Redesigning a helical minibinder against immunity protein 50

The target is immunity protein 50 of a polymorphic toxin system from Actinomycetes; such proteins protect a cell from a partner toxin. The binder is a helical minibinder of 85 residues. No assay stands behind what follows: the structures and every effect on binding are computed by a model.

Target sequence: MRYVDLDATIGEITGVISPTGYLNRLPSFVEHLPDGARAFATDAEHYDFYGKRCVKDLTLEVVRFGEPNSGEIELRFRHNCWKHEEDLHIRYMGVSGFDVDAPGGPDWRNLADVILDEVLPNETGCTHEIAFRPGTLTVTCRDLTATWVEADCPEKPRPS

Starting binder sequence: LNEYEEELIDILWKYRKKVKDYKAKFLFYLMKLAVKEADDPYEMVEILYNYWMKEELKDASEEDKKLLEEFKKEFLEHKEYVKSQ

Co-folded model of the target and the binder:
Amino acid sequence: MRYVDLDATIGEITGVISPTGYLNRLPSFVEHLPDGARAFATDAEHYDFYGKRCVKDLTLEVVRFGEPNSGEIELRFRHNCWKHEEDLHIRYMGVSGFDVDAPGGPDWRNLADVILDEVLPNETGCTHEIAFRPGTLTVTCRDLTATWVEADCPEKPRPS
Amino acid sequence: LNEYEEELIDILWKYRKKVKDYKAKFLFYLMKLAVKEADDPYEMVEILYNYWMKEELKDASEEDKKLLEEFKKEFLEHKEYVKSQ
Repeated sequence: MRYVDLDATIGEITGVISPTGYLNRLPSFVEHLPDGARAFATDAEHYDFYGKRCVKDLTLEVVRFGEPNSGEIELRFRHNCWKHEEDLHIRYMGVSGFDVDAPGGPDWRNLADVILDEVLPNETGCTHEIAFRPGTLTVTCRDLTATWVEADCPEKPRPS
Repeated sequence: LNEYEEELIDILWKYRKKVKDYKAKFLFYLMKLAVKEADDPYEMVEILYNYWMKEELKDASEEDKKLLEEFKKEFLEHKEYVKSQ
């Protein structure tokens, strides 16, 4: 993360997740974000930890690769049934980079819970860096489209 | 989690599904986190309930307020049952 602070200190409390540095910088580069990335990054609920459309606490469930050389990847996030009401689907277009940095190797199936994310412009589009508890996933792309999709929850919570 | 804490989670989930106001739903999420992380889950749930009713749910519908009072009653009965074991 460049501006999102995953280990901030507030008074004597350490390890705080803070999007404040990113939100303070966002106005300076928002016009350089591609349209879909801009809409996603500027959504008022995106960094509202008490909101139902914040990425925090989503779980990565599906990674779908498009046709060979299509440059398309889709991530599907299952929502936390205690907090959210919608799954999040992110479709990336013009993908030139897809990097998983996690203990135990590049297996994205082990990433699970989202801590937070950061969208930054670059010369050809944007980067989307997603922090999970054990590691990170970074997509370099021309643009992305994020869609919240209504999804039901089980009648009983899972024990764990 | 022990069996009593799992029963408390089931109560929280039941009332989360019944209330409509998202602030009320979020209270049950905070309580669920307290069951998993607090030294005294029952005390923390009660603290969260009292604070949220006073500060965040003043404008909640009468239907949701009634459900929250029903939750409180069921929670206290469960707490007393657990204490007697």

The starting design lays its first two helices against target loops around Tyr50, Trp82 and Pro157. From helix 1, binder residues Ile9, Leu12 and Trp13 pack on the target's Trp82, and Trp13 also reaches Cys81, Lys156 and Pro157. Arg16 packs on Trp82 too, and its side chain hydrogen-bonds to the backbone of Cys81 and Trp82. From helix 2, Tyr22 packs on the target's Lys52 and hydrogen-bonds to the backbone of Lys83, Phe26 packs on Tyr50, Tyr29 hydrogen-bonds to Asp57 while packing on Trp82 and Lys83, and Lys32 lies against Trp82. Each trial below changes the parent, meaning the best design so far, which at the outset is this one.

Trial 1 introduces Arg16Met/Tyr22Asp/Phe26Leu, all at the interface. Status of the triple variant: predicted affinity diminished versus the parent. The model no longer places the binder with confidence, so the new side chains have no reliable contacts to describe. What is at stake is clear from the parent: hydrogen bonds from Arg16 and Tyr22, and the aromatic contact of Phe26 with the target's Tyr50. Methionine and leucine cannot form side-chain hydrogen bonds of that kind, which may contribute, but the three substitutions cannot be separated. The parent stays.

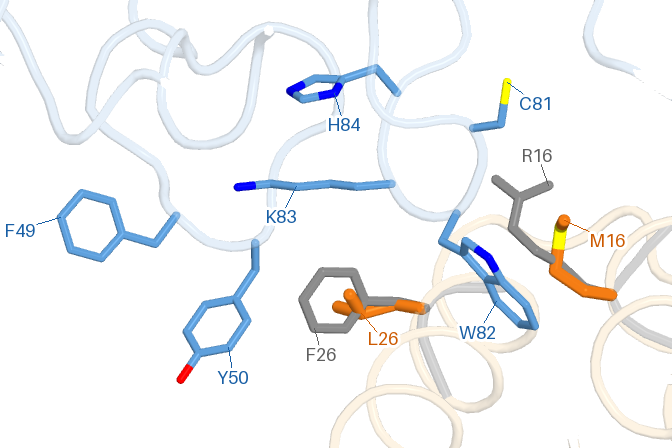
Close-up of Arg16Met and Phe26Leu, laid onto the earlier pose, with old side chains gray, new ones orange, and target residues Tyr50, Cys81 and Trp82 among those in blue. Only one of the repeated predictions is pictured each time, with dashes for its possible hydrogen bonds; the text counts only contacts that most of the models share.

Trial 2 makes one substitution in helix 2, Tyr29Leu. It is predicted to weaken binding to the target, and by a large margin. In the parent, Tyr29 hydrogen-bonds to the target's Asp57 and packs on Trp82 and Lys83; the variant has no dependable pose. Leucine is greasy but has neither a hydroxyl nor an aromatic ring, so the likely cause is the loss of that mixed polar and aromatic contact. The parent is again kept.

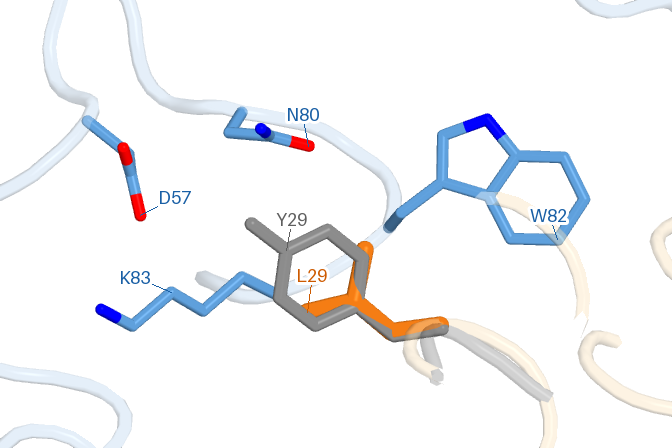
Close-up of Tyr29Leu, laid onto the earlier pose, with target residues Asp57, Asn80, Trp82 and Lys83.

Trial 3 combines Phe26His in helix 2 with Glu56Pro in a loop. Together they likely favor complex formation, according to the model. His26 still packs on the target's Tyr50, as Phe26 did, and adds a side-chain hydrogen bond to the backbone of Phe49. Position 56 has no steady target contact before or after. Nearby, the binder's Tyr22 now packs on and hydrogen-bonds to the target's Glu85. A ring that is also polar plausibly suits this spot, though the pair was not split. This double variant becomes the parent.

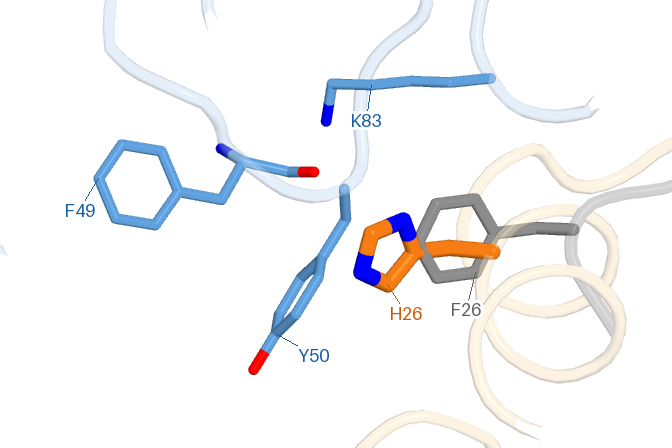
Close-up of Phe26His with target residues Phe49, Tyr50 and Lys83.

Trial 4 tests Arg16Tyr by itself. Introduced into the parent, it produces a large predicted loss in binding to the target. Arg16 had been packing on the target's Trp82 and hydrogen-bonding to the backbone of Cys81 and Trp82, and the model gives no trustworthy pose for Tyr16. The contacts do not settle why, since tyrosine can in principle also pack and hydrogen-bond. The parent keeps Arg16.

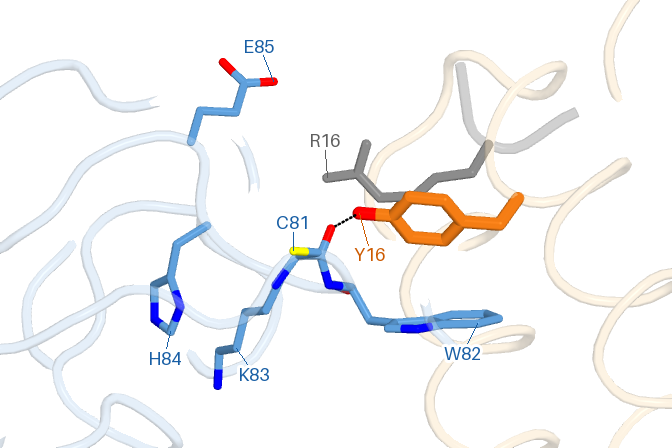
Close-up of Arg16Tyr with target residues Cys81, Trp82, Lys83, His84 and Glu85.

Trial 5 pairs His26Leu with Lys32Asn, both in helix 2. Grafting them onto the parent greatly loosens its predicted grip on the target. His26 had offered a hydrogen bond to the backbone of Phe49 as well as packing on Tyr50, and Lys32 had packed on Trp82; the variant's own placement is uncertain. Leucine cannot replace the histidine's hydrogen bond, a possible reason, but the share owed to Lys32Asn is unknown. The parent is unchanged.

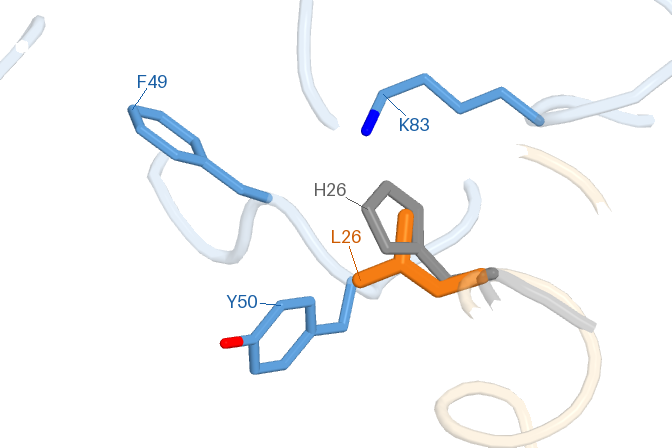
Close-up of His26Leu, laid onto the earlier pose, with target residues Phe49, Tyr50 and Lys83.

Trial 6 joins four substitutions: Glu6Pro/Leu12Met/Arg16Tyr/Tyr22Arg. Engagement of the target by this variant is predicted to intensify. Position 6 has no steady contact either way, and Met12 packs on the target's Trp82 just as Leu12 did. Tyr16 packs on Trp82 and hydrogen-bonds to the backbone of Cys81 and Lys83. Arg22 gives up the contact with Glu85 but hydrogen-bonds to the backbone of Tyr50 and Lys83 and packs on Tyr50. Some contacts go, namely the hydrogen bond of His26 and the packing of Tyr29 on Lys83. The long, polar arginine may help by reaching the loop backbone, but no single change can claim the gain. Arg16Tyr, damaging alone in trial 4, is tolerated in this company, so its effect depends on its surroundings. The quadruple variant is the new parent.

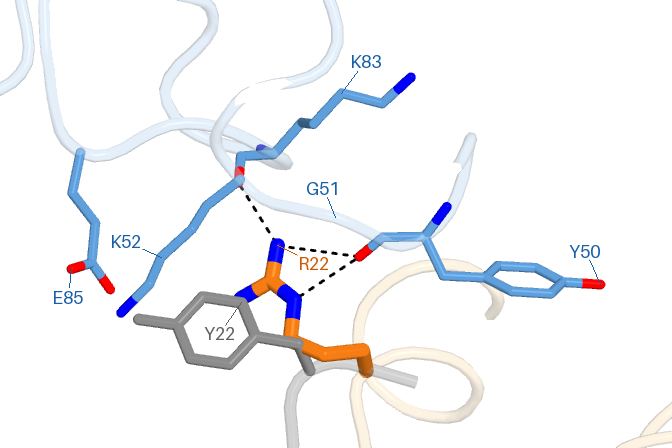
Close-up of Tyr22Arg with target residues Tyr50, Gly51, Lys52, Lys83 and Glu85.

Trial 7 brings in Tyr16Phe/Lys23Leu. Status of the pair: predicted affinity greatly diminished versus the parent. Tyr16 supplies hydrogen bonds to the backbone of Cys81 and Lys83, and Lys23 packs on the target's Tyr50; neither replacement is placed reliably. Phenylalanine keeps the ring but lacks the hydroxyl, so lost hydrogen bonding is a reasonable suspect, with the part played by Lys23Leu unresolved. The parent stands.

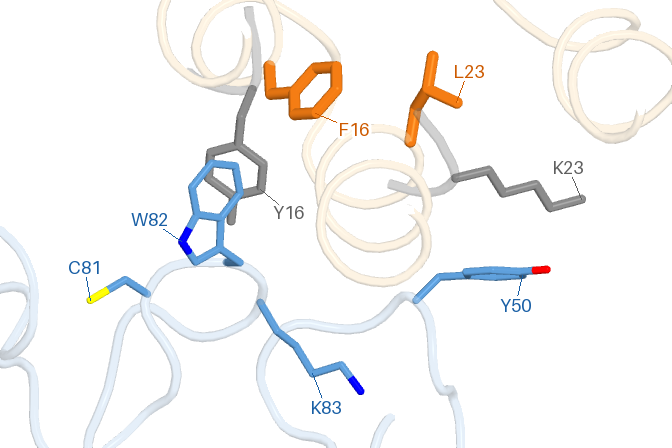
Close-up of Tyr16Phe and Lys23Leu, laid onto the earlier pose, with target residues Tyr50, Cys81, Trp82 and Lys83.

Trial 8 tries Trp13Val/Arg22Gln. The pair is predicted to weaken binding to the target severely. Trp13 covers the target's Cys81, Trp82 and Lys156, while Arg22 holds the backbone of Tyr50 and Lys83, and the model offers no firm pose once both change. Valine is far smaller than tryptophan and probably cannot cover the same surface; glutamine is shorter than arginine and uncharged. Which matters more is not shown. The parent is retained.

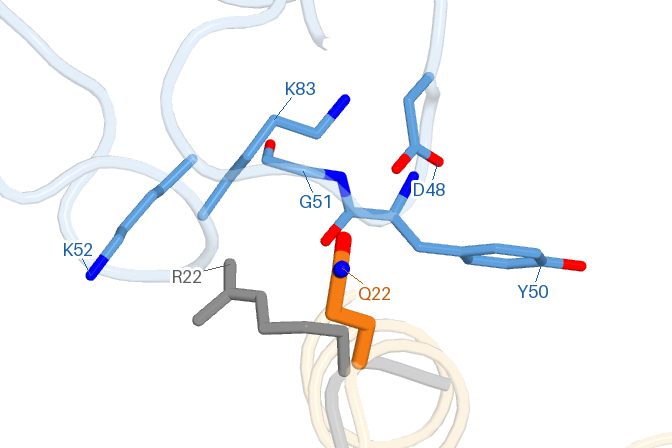
Close-up of Arg22Gln, laid onto the earlier pose, with target residues Asp48, Tyr50, Gly51, Lys52 and Lys83.

Trial 9 applies Tyr16Arg/Phe28Trp/Lys32Met. The set likely disfavors complex formation, with a large predicted drop. All three parent side chains pack on the target's Trp82, and Tyr16 also hydrogen-bonds to the backbone of Cys81 and Lys83. Those contacts cannot be traced in the variant, whose pose is unsure. Changing the side chains around one target residue together may upset their fit, but the contacts do not identify a culprit. The parent remains.

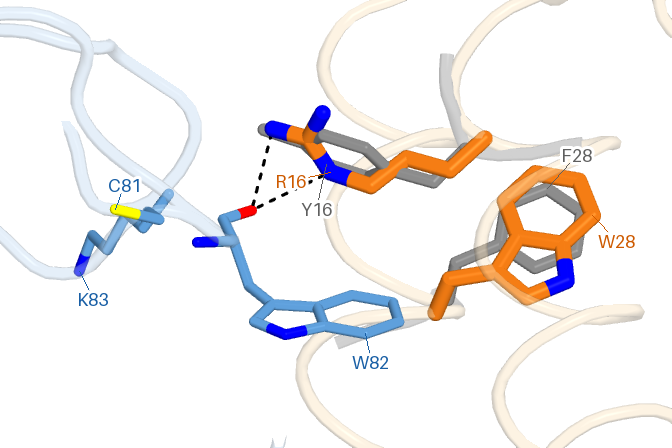
Close-up of Tyr16Arg and Phe28Trp with target residues Cys81, Trp82 and Lys83.

Trial 10 is a single substitution in helix 2, Lys32Ala. Introduced into the parent, it produces a predicted gain in binding to the target. Ala32 still packs on Trp82 and now also on the target's Pro159. Tyr29 picks up Pro159 as well, Trp13 gains a hydrogen bond to the backbone of Glu155, and Tyr16 exchanges its hydrogen bond at Cys81 for one at Trp82. A small, uncharged side chain probably allows closer packing here. Lys32Ala is carried forward.

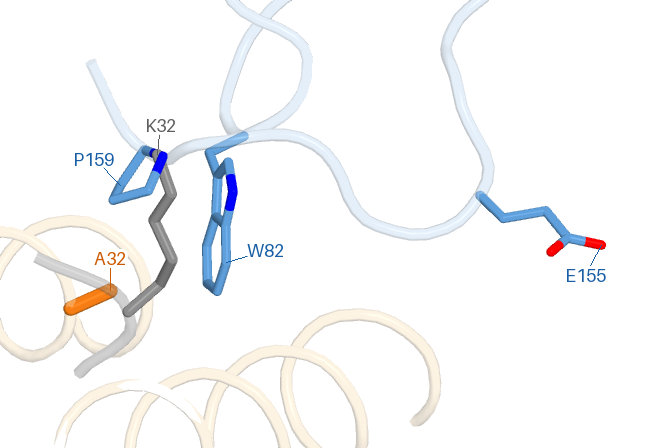
Close-up of Lys32Ala with target residues Trp82, Glu155 and Pro159.

Trial 11 puts Ile9Phe in helix 1 together with Tyr51Phe in helix 3. Grafting them onto the parent loosens its predicted grip on the target. Ile9 packs on the target's Trp82, whereas Phe9 packs on Arg158 and Pro159 instead; position 51 has no steady contact in either design. The larger ring may fit poorly beside Trp82, although Tyr51Phe cannot be excluded as a contributor. The parent keeps Ile9 and Tyr51.

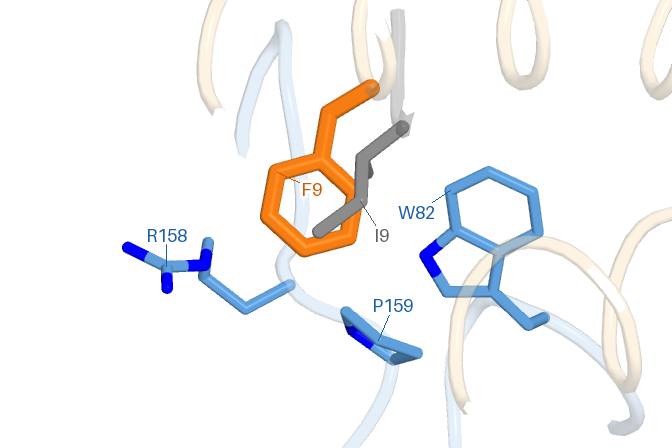
Close-up of Ile9Phe with target residues Trp82, Arg158 and Pro159.

Trial 12 combines Pro6Glu/Phe28Tyr/Ala60Leu, the first of which restores the starting residue. Engagement of the target by this variant is predicted to intensify. Glu6, without a steady contact in the starting design, now forms a salt bridge with the target's Arg158. Tyr28 only grazes Trp82, as Phe28 did, and Leu60 in its loop has no steady target contact. The pairing of opposite charges is the visible new feature and a plausible source of the gain, but it was not tested apart from the others. This triple variant becomes the parent.

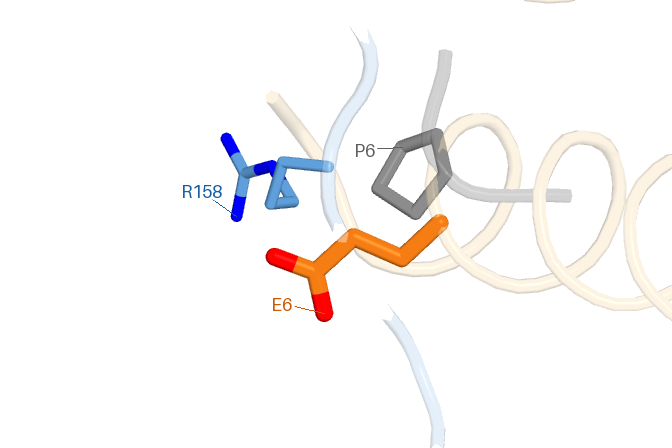
Close-up of Pro6Glu with target residue Arg158.

Trial 13 makes one substitution, Ala32Lys, undoing trial 10 in the newer parent. Status of the variant: predicted affinity greatly diminished versus the parent. Ala32 packs on the target's Trp82 and Pro159, and no confident arrangement is found with lysine in its place. The longer, charged side chain probably disturbs this close packing. Alanine stays.

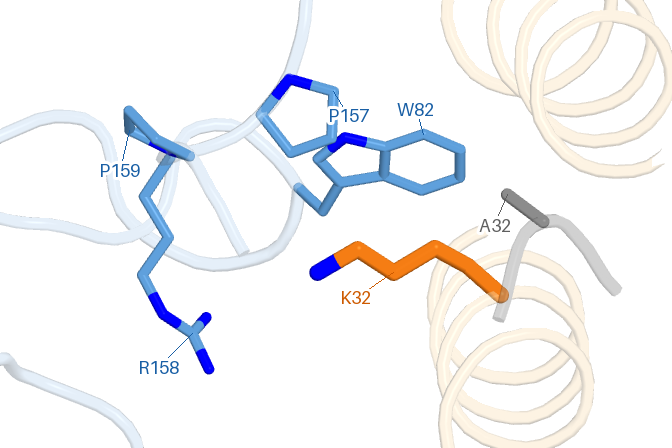
Close-up of Ala32Lys with target residues Trp82, Pro157, Arg158 and Pro159.

Trial 14 shortens one acidic side chain, Glu6Asp. It is predicted to leave binding to the target essentially unchanged. Asp6 keeps the salt bridge with the target's Arg158, which suggests that the negative charge matters more here than the exact length. With no gain to carry forward, the parent keeps Glu6.

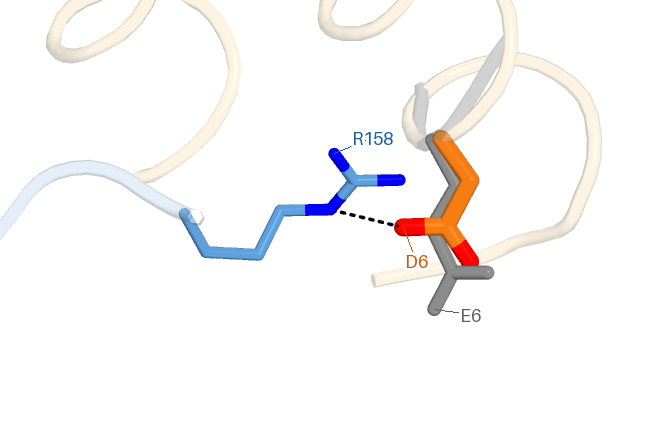
Close-up of Glu6Asp with target residue Arg158.

Trial 15 introduces Leu1Arg/Arg22Lys/Leu33Gly. The set likely disfavors complex formation, and the predicted loss is large. Leu1 has no steady contact, but Arg22 hydrogen-bonds to the backbone of Tyr50 and Lys83 and packs on Tyr50 and Lys52, and Leu33 packs on the target's Pro159 and Ser160. The variant has no reliable pose. Glycine has no side chain with which to replace leucine's packing, one likely contribution, while the effect of Arg22Lys stays unresolved. The parent is unchanged.

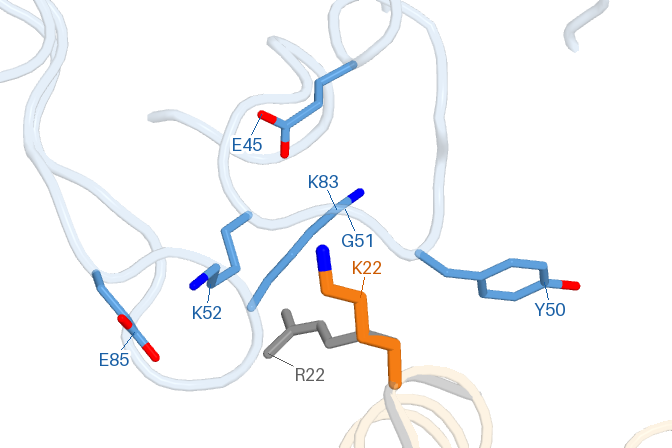
Close-up of Arg22Lys, laid onto the earlier pose, with target residues Glu45, Tyr50, Gly51, Lys52, Lys83 and Glu85.

The best design overall is therefore the one from trial 12, with a large predicted improvement over the start.

Final binder sequence: LNEYEEELIDIMWKYYKKVKDRKAKHLYYLMALAVKEADDPYEMVEILYNYWMKEPLKDLSEEDKKLLEEFKKEFLEHKEYVKSQ

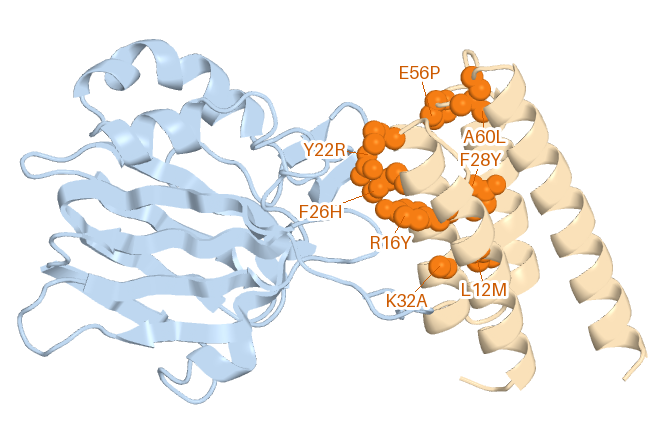
The whole final complex, target pale blue and binder pale orange, with the side chains that differ from the start as orange spheres.

What does this target want from a binder? The predictions favor a snug, largely aromatic and nonpolar surface around the target's Trp82 and Pro159, edged with polar groups that reach the loop backbone. Position 29 should stay tyrosine: leucine, tested alone, is heavily penalized. Position 32 should be small, since alanine beats lysine in both directions; asparagine and methionine appear only in losing combinations. Ile9, Met12, Trp13 and Leu33 supply nonpolar packing, and the trials give reason, though only from grouped changes, to avoid phenylalanine at 9, valine at 13 and glycine at 33.

At position 16, tyrosine serves the final design by packing on Trp82 and hydrogen-bonding to the backbone of Trp82 and Lys83, yet it fails in the earlier setting, so it should be judged with its neighbors. Arginine at 22 bonds to the backbone of Tyr50 and Lys83; aspartate, glutamine and lysine there all occur in losing groups, so keeping arginine is the cautious choice. At 26, histidine is favored over leucine, again from grouped evidence, and in the final design it packs on Tyr50. An acidic residue at 6, glutamate or aspartate, suits the target's Arg158, just as the binder's Asp10 pairs with Lys156. The broader caution is to avoid bulk or charge where helix 2 packs closely at position 32, and to avoid trading a side chain that both packs and hydrogen-bonds for one that can only pack.